The target is an ESAT-6-like protein from an unclassified Butyrivibrio: MADVNIQVDVKKLRALAESVDKVQTELRESCYSAKGQIDSLKNIWTGEAANTYQTSFQKLMDECNEALTTMGKMVNSLYDSADRYDQVAKDLKNSKDIPKLPTNVFS

The starting nanobody, numbered sequentially along its chain: EVQLVESGGGLVQPGGSLRLSCAASGGTFGYYAMGWFRQAPGKEREFVAAIEKFGIYGAYADSVKGRFTISADNSKNTAYLQMNSLKPEDTAVYYCAKSRDDDSADWGQGTLVTVSS

Backbone model:
Amino acid sequence: MADVNIQVDVKKLRALAESVDKVQTELRESCYSAKGQIDSLKNIWTGEAANTYQTSFQKLMDECNEALTTMGKMVNSLYDSADRYDQVAKDLKNSKDIPKLPTNVFS
Amino acid sequence: EVQLVESGGGLVQPGGSLRLSCAASGGTFGYYAMGWFRQAPGKEREFVAAIEKFGIYGAYADSVKGRFTISADNSKNTAYLQMNSLKPEDTAVYYCAKSRDDDSADWGQGTLVTVSS
């Protein structure tokens, strides 16, 4: 996309970002619900098979968590592309000036 | 402007439980994180817990791991902090925070939690 005559349809871009945001929200709620149910199962199901299942499920949840958080950051880029360029420049200059939630709190 | 409506604070005995809520109005589109910080009298504000909007796991300060659980209900744009096994040192004003795209945060008004026998 090197042509200066290409115009961005902001309404379509915003609509796409909103649609992706909704899908991500639904997917997260499904994963979160499944995790809650499987966590409750730990209280009543024990043994070798239960441990194997729990280990495999934990790995799946770790992968879901990483994918969802990565996609969430991409949605912000889709929605605020112009402001995103400005924000990245500001982040490089002022990263220590304002209290932030730690990035490592998201696994 | 984003508004954060906090609730759930109060007085509780050691070993007791409280559940804090923080509902966001506005700014709920896209990626953000929500969480709690607390400030005891004469001390600096410290991190307690946080969760990403799309995240499955919360993260916790070492001092509250195993006792506090953060969760989110994105259909209500609300984060919850379940505080169990409360100790007198947990006494503080608890502030809800929500991240912004510009690396700043919106803050709630604070809710007092007092743990005293």

All structures and effects on binding described here were computed, not measured.

## Variant 1: Glu52Tyr

The binder's Glu52, in CDR2, had no known partner, since the starting design could not be placed on the target with confidence. Introducing Glu52Tyr brought a decline in predicted binding. The pose stayed uncertain with an aromatic ring in place of the acid, so no contact explained the loss.

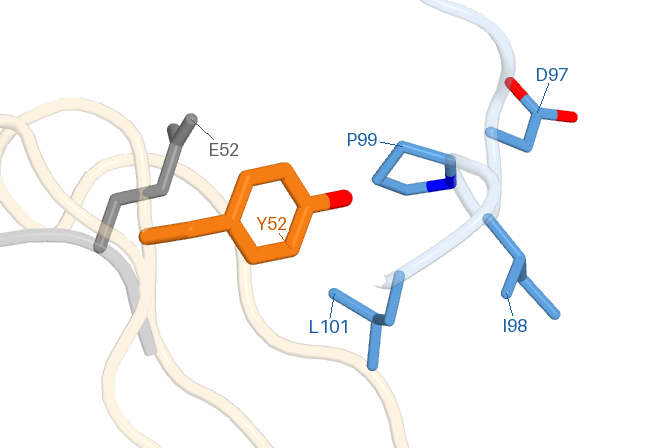
Glu52Tyr near target Asp97, Ile98, Pro99 and Leu101, with the old binder overlaid on the new pose, the old side chain gray, the new one orange and target residues blue. Here and below, any dashes link polar atoms that lie close in one sampled model; a bond that most other predictions lack is treated as absent in the text.

## Variant 2: Ala50Pro + Ser104Asp

Neither Ala50 in the binder's CDR2 nor Ser104 in its CDR3 had a reliable partner. When both changes were applied, modelled binding weakened, and no dependable pose emerged. Proline may have strained the strand leading into CDR2, though the added acid could also have been responsible.

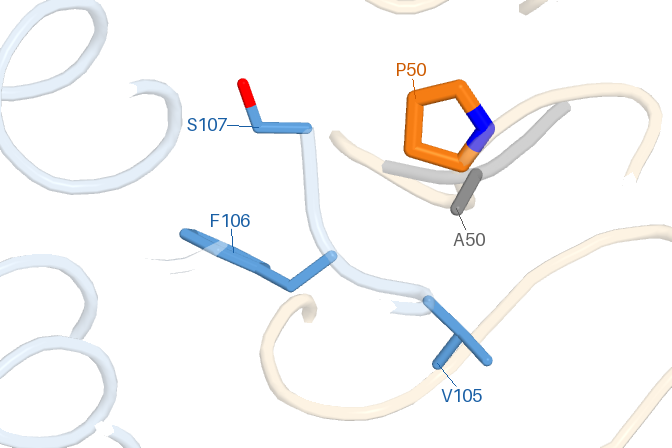
Ala50Pro with target Val105, Phe106 and Ser107.

## Variant 3: Tyr31Leu + Ile56Gln

This pair removed a ring from CDR1 and made a hydrophobic CDR2 position polar, both at sites with unknown contacts. The variant was predicted to bind less tightly than the best design so far. Its placement was too doubtful to suggest why.

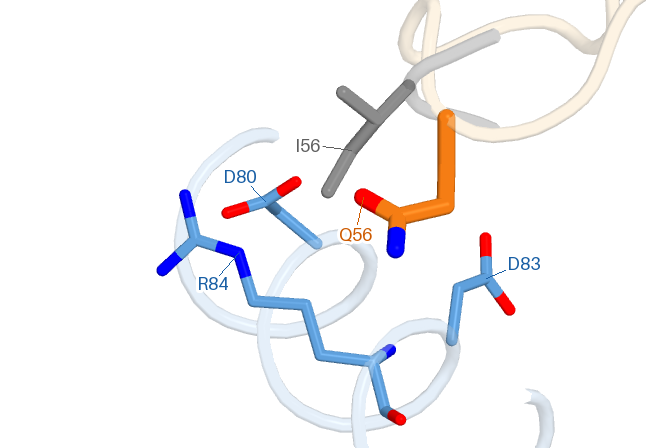
Ile56Gln with target Asp80, Asp83 and Arg84.

## Variant 4: Tyr31Pro + Ala33Glu + Lys53Ile

These changes stiffened CDR1, gave it an acid and took a positive charge from CDR2, all at positions without established partners. Together they seemed to hurt predicted binding. The binder became more negative, but with no trustworthy pose, charge was only one possible cause.

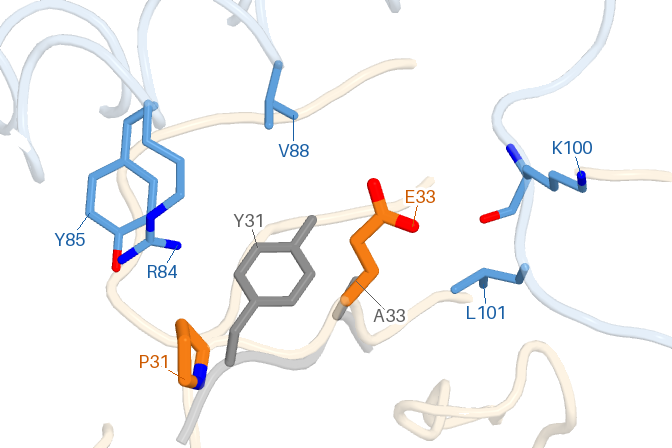
Tyr31Pro and Ala33Glu with target Arg84, Tyr85, Val88, Lys100 and Leu101.

## Variant 5: Asp103Asn

The binder's Asp103, in CDR3, had no assigned contact, and asparagine kept its shape while removing its charge. Against the best design so far, predicted binding was about equivalent. Neutralizing this acid did not settle the pose, and the change was not kept.

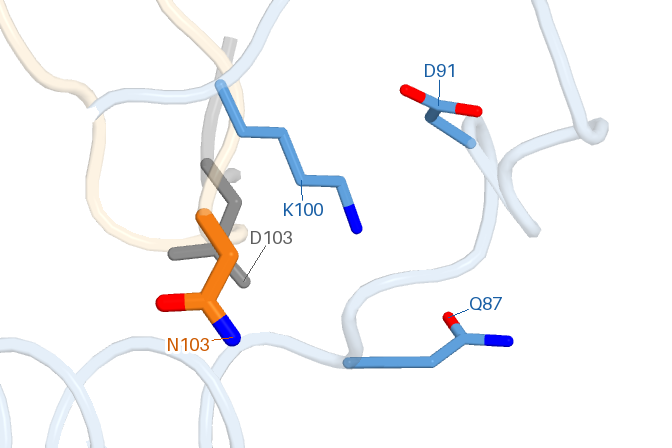
Asp103Asn with target Gln87, Asp91 and Lys100.

## Variant 6: Glu52Asp + Ile56Thr

Two CDR2 residues with unknown partners were made smaller, one staying acidic and the other gaining a hydroxyl. This left the nanobody a weaker predicted binder. The pose remained unresolved and offered no explanation.

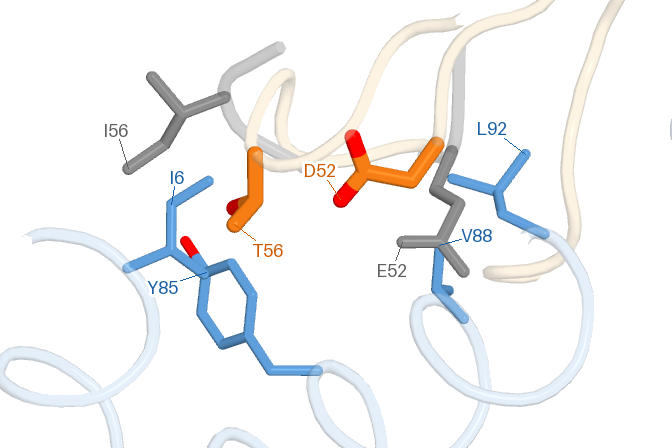
Ile56Thr and Glu52Asp with target Ile6, Tyr85, Val88 and Leu92.

## Variant 7: Glu52Ser

The binder's Glu52, still without a defined partner, was replaced by a small neutral residue. Introducing serine lowered computed binding. Tyrosine and serine had now each fared worse than glutamate, although no reliable structure showed why.

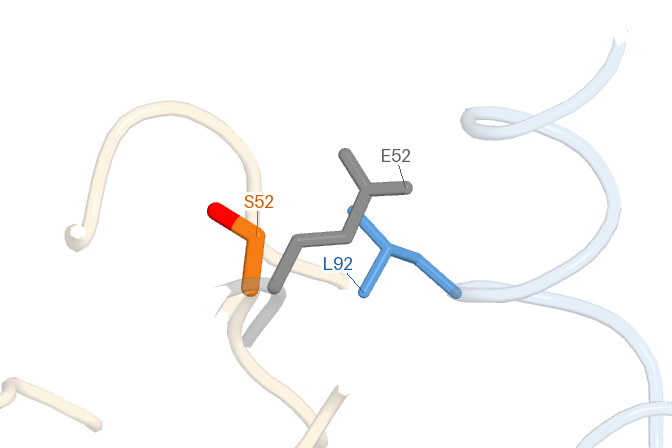
Glu52Ser with target Leu92.

## Variant 8: Phe54Asn + Tyr57Ser + Ala97Leu

Two CDR2 rings gave way to small polar groups, and the base of CDR3 gained bulk; none of these sites had known contacts. With these changes applied, the predicted interaction weakened. Losing aromatic surface may have mattered, but the pose was too uncertain to tell.

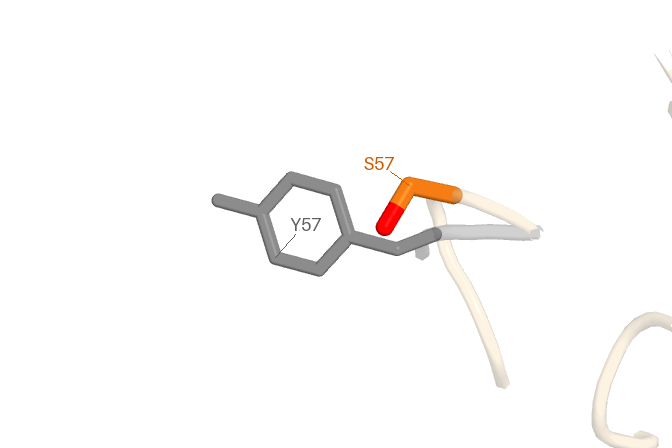
Tyr57Ser, with no target residue close enough to be drawn.

## Variant 9: Glu52Ile + Asp101Leu + Asp103Asn

Three binder acids in CDR2 and CDR3, none with an established partner, became neutral. The variant was expected to bind less tightly than the best design so far, which was still the starting nanobody. It found no dependable pose. Since Asp103Asn alone had made little difference, suspicion fell on the other two changes.

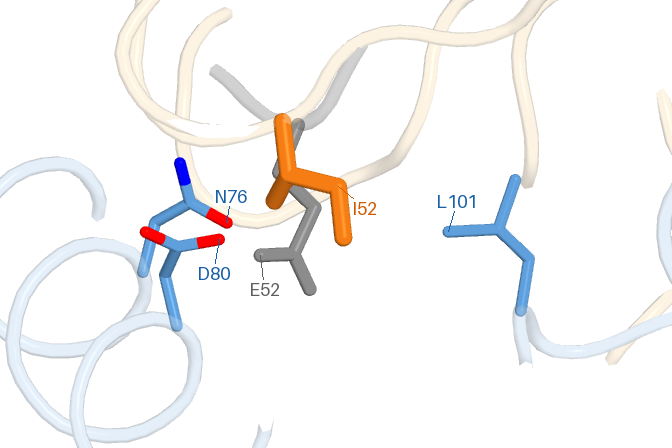
Glu52Ile with target Asn76, Asp80 and Leu101.

## Variant 10: Gly55Ser + Asp101Trp

The binder's Gly55 in CDR2 and Asp101 in CDR3 had no assignable contacts. Replacing them with serine and tryptophan seemed to help predicted binding, and both changes were carried forward.

The binder now had a credible pose. Ser55 hydrogen-bonded to target Asn65 and, through its backbone, to target Arg28, while Trp101 lay against target Asn76 and Asp83. A hydroxyl suits an amide partner, and replacing an acid with a broad ring plausibly removed repulsion near Asp83 while adding packing. Their separate contributions were unknown.

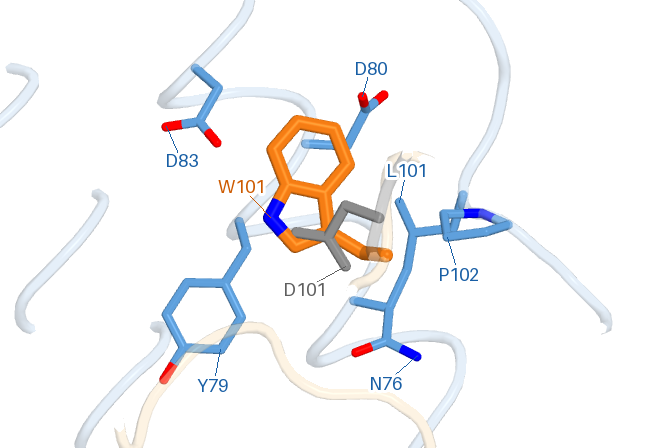
Asp101Trp with target Asn76, Tyr79, Asp80, Asp83, Leu101 and Pro102.

## Variant 11: Ala33Phe + Tyr57Arg

The binder's Ala33, in CDR1, rested against target Phe106. Its Tyr57, in CDR2, lay against target Lys35 and Asn65 and hydrogen-bonded to Gln58 and Asp62. Compared with the best design so far, the variant was far weaker in prediction.

It could no longer be placed reliably. Arginine probably could not reproduce tyrosine's flat ring and well-placed hydroxyl, and phenylalanine may have crowded a space that suited alanine.

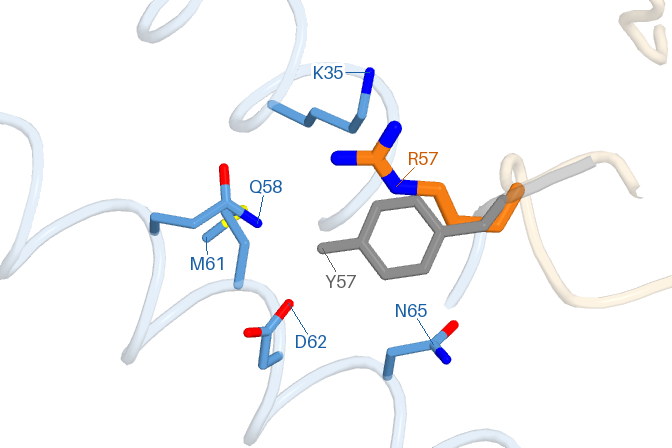
Tyr57Arg, overlaid on the earlier pose, with target Lys35, Gln58, Met61, Asp62 and Asn65.

## Variant 12: Tyr57Asn + Arg100Tyr + Asp103Gly

The binder's Tyr57 provided packing and hydrogen bonds, whereas in CDR3 Arg100 had no consistent partner and Asp103 only grazed target Pro102 and Thr103. The changes left a weaker predicted binder with an uncertain pose. Asparagine was probably too short to stand in for tyrosine, although the CDR3 changes could also have altered that loop's shape.

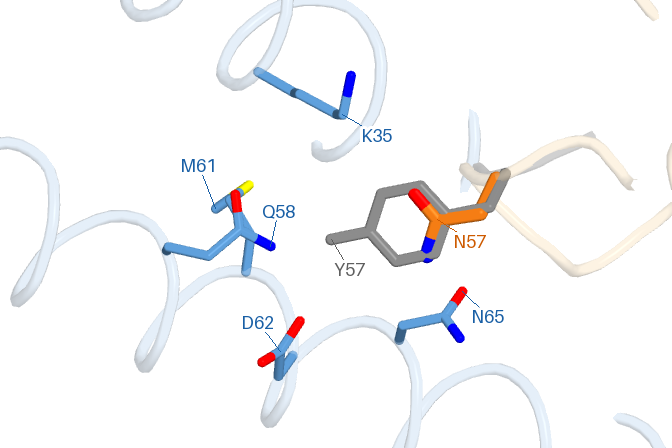
Tyr57Asn with target Lys35, Gln58, Met61, Asp62 and Asn65.

## Variant 13: Tyr32His + Tyr57Lys + Asp103Leu

The binder's Tyr32, in CDR1, made no lasting contact, Asp103 sat at the fringe, and Tyr57 bonded to target Gln58 and Asp62. Introducing the three changes brought a large decline in modelled binding, and the pose became unreliable. As with arginine, a positive charge near target Asp62 apparently could not make up for the lost ring, though the accompanying changes clouded that reading.

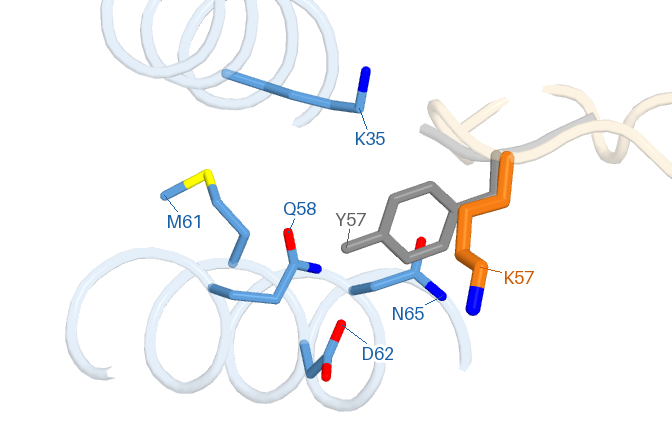
Tyr57Lys, overlaid on the earlier pose, with target Lys35, Gln58, Met61, Asp62 and Asn65.

## Variant 14: Phe29Arg + Gly30Pro + Lys53Arg

In the binder's CDR1, Phe29 lay against target Glu18 and Tyr79, and Gly30 brushed Asp21 and Tyr79. In CDR2, Lys53 formed a salt bridge with target Asp21. When these changes were applied, predicted binding strengthened, and all three were kept.

The pose shifted. Arg29 stayed against target Tyr79, formed salt bridges with Asp80 and Asp83, and hydrogen-bonded to Asn76. Pro30 also rested on Tyr79. Arg53 retained the Asp21 bridge and added a hydrogen bond from its backbone to target Arg28, while the binder's Tyr57 gained one to the backbone of target Asp62.

Arginine's long stem and charged tip suit an aromatic residue flanked by acids, and proline may have steadied the loop. No change was tested alone, so the gain belonged to the set.

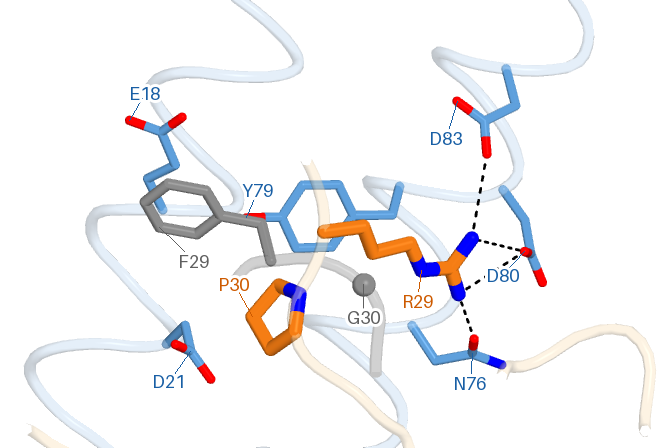
Phe29Arg and Gly30Pro with target Glu18, Asp21, Asn76, Tyr79, Asp80 and Asp83.

## Variant 15: Thr28Ala + Arg53Val + Ser55Arg

The binder's Thr28, in CDR1, only skimmed target Tyr79. Arg53 paired with target Asp21, Ser55 bonded to Asn65, and both backbones engaged Arg28. This variant was predicted to bind far less tightly than the best design so far.

No reliable pose survived. Valine could not form the salt bridge, and arginine at position 55 may have been too bulky, or repelled by target Arg28.

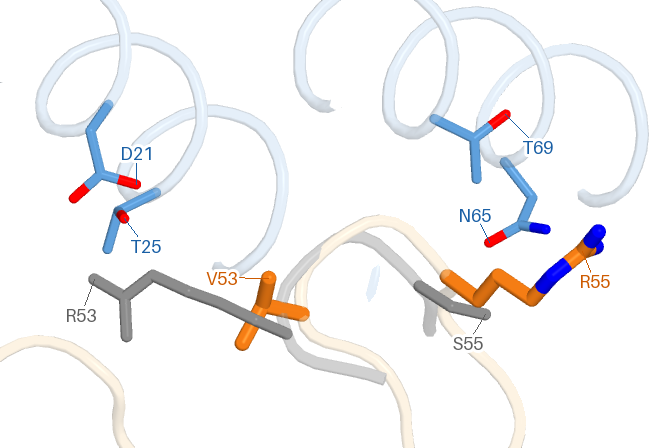
Ser55Arg and Arg53Val, overlaid on the earlier pose, with target Asp21, Thr25, Asn65 and Thr69.

## Variant 16: Phe54Trp + Tyr57Glu

The binder's Phe54 nestled against target Gln24, Gly72 and Val75, with its backbone bonded to Gln24, and Tyr57 held the patch around target Asp62. The pair of changes seemed to hurt predicted binding severely and left the pose in doubt. Glutamate would have removed a ring and brought like charges together, while tryptophan may have overfilled its site. Either could account for the loss.

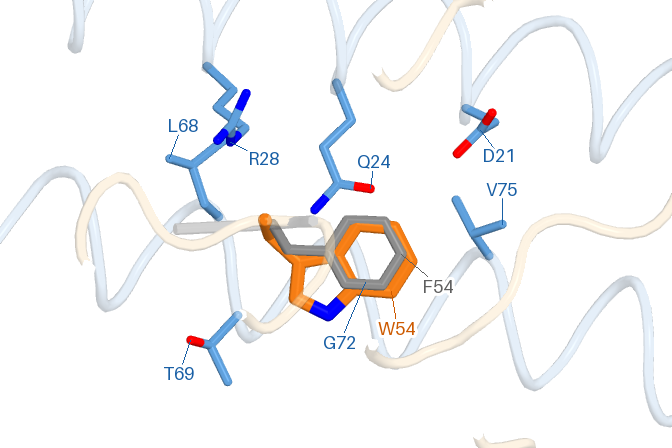
Phe54Trp with target Asp21, Gln24, Arg28, Leu68, Thr69, Gly72 and Val75.

## Variant 17: Phe54Tyr

This change added only a hydroxyl to the binder's Phe54, which touched target Gln24, Gly72 and Val75. Against the best design so far, predicted binding was far stronger, and the change was carried forward.

Tyr54 preserved the packing and the backbone bond to Gln24, and gained a hydrogen bond to target Asp21. The ring probably already fitted the shallow space over Gly72, so it could present a donor to the acid with little rearrangement. Because it was made alone, this change could be credited with the gain.

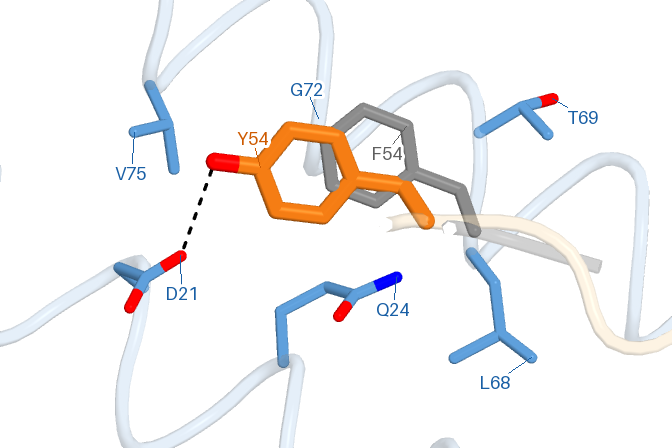
Phe54Tyr with target Asp21, Gln24, Leu68, Thr69, Gly72 and Val75.

## Variant 18: Pro30Trp + Tyr32Ala + Asp106Val

The binder's Pro30 rested on target Tyr79, while its Tyr32 and the CDR3 residue Asp106 had no persistent partners. The changes left the nanobody a much weaker predicted binder.

Trp30 still touched Tyr79, and Ala32 and Val106 found no stable contacts. However, the pose shifted, and the binder's Arg29 lost its hydrogen bond to target Asn76 and its salt bridge with Asp80. Losing proline's rigidity or the support of the binder's Tyr32 may have displaced CDR1, so the harm appeared at an unchanged neighbor.

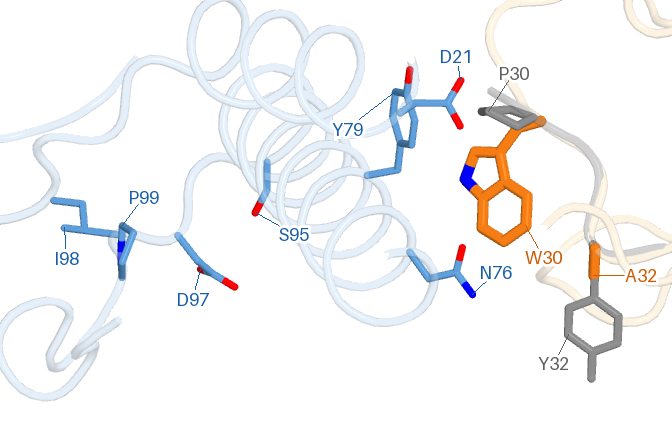
Pro30Trp and Tyr32Ala with target Asp21, Asn76, Tyr79, Ser95, Asp97, Ile98 and Pro99.

## Variant 19: Tyr54Ile + Ile56Val + Tyr57Phe

The binder's Tyr54 bonded to target Asp21, and Tyr57 to Gln58 and Asp62. Between them, Ile56 lay against target Tyr32 and Asn65, its backbone bonded to the latter. Introducing these changes brought a steep fall in computed binding and an unreliable pose. Both hydroxyls and some packing surface were gone, suggesting that hydrophobic side chains alone could not hold this polar face.

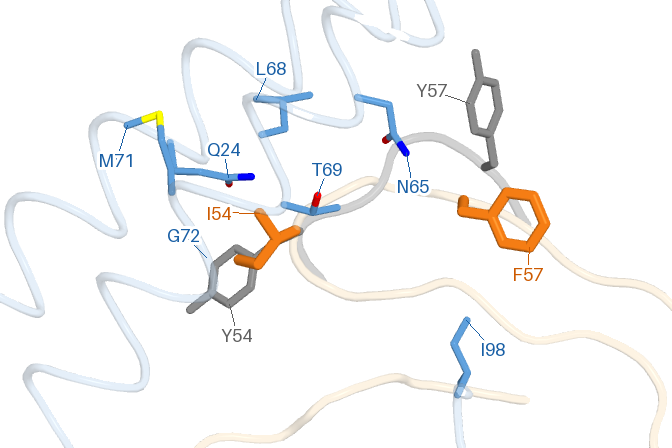
Tyr54Ile and Tyr57Phe, overlaid on the earlier pose, with target residues including Gln24, Asn65, Leu68, Thr69 and Gly72.

## The resulting design

The best design overall was variant 17, carrying Phe29Arg + Gly30Pro + Lys53Arg + Phe54Tyr + Gly55Ser + Asp101Trp. It had a confidently modelled interface and far stronger predicted binding than the start.

Its sequence: EVQLVESGGGLVQPGGSLRLSCAASGGTRPYYAMGWFRQAPGKEREFVAAIERYSIYGAYADSVKGRFTISADNSKNTAYLQMNSLKPEDTAVYYCAKSRWDDSADWGQGTLVTVSS

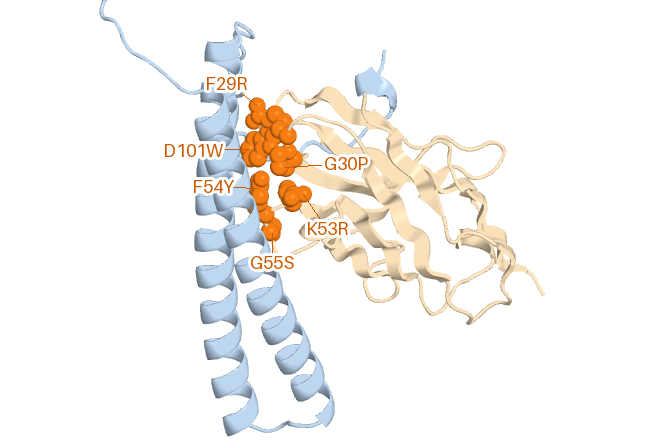
The whole complex, with the target pale blue, the binder pale orange and side chains that differ from the start as orange spheres.

## What the predictions favor

The predictions favored a binder that met this target's helical, acid-rich face with positive charges and hydroxyl-bearing rings. CDR2 carried much of the interface. It called for a basic residue at 53 and a tyrosine at 54, both reaching target Asp21, a small polar residue at 55 for Asn65, and a hydrophobic one at 56 against target Tyr32. Tyr57 served the patch formed by target Lys35, Gln58, Asp62 and Asn65. Every variant replacing it fared worse, though it was never changed alone.

In CDR1, the models favored Arg29 facing target Asn76, Asp80 and Asp83, with Pro30 on Tyr79. The binder's Trp101 covered target Asn76, while its Phe37, Ala97 and Trp107 gave target Leu101 a hydrophobic surface.

The predictions argued against removing the CDR2 tyrosine hydroxyls or the charge at 53, adding bulk at 55, placing an acid beside target Asp62, or disturbing the loop around Arg29. Most of these warnings came from combined changes. The clearest single lesson was to keep a ring that already fitted and give it a hydroxyl within reach of a target acid.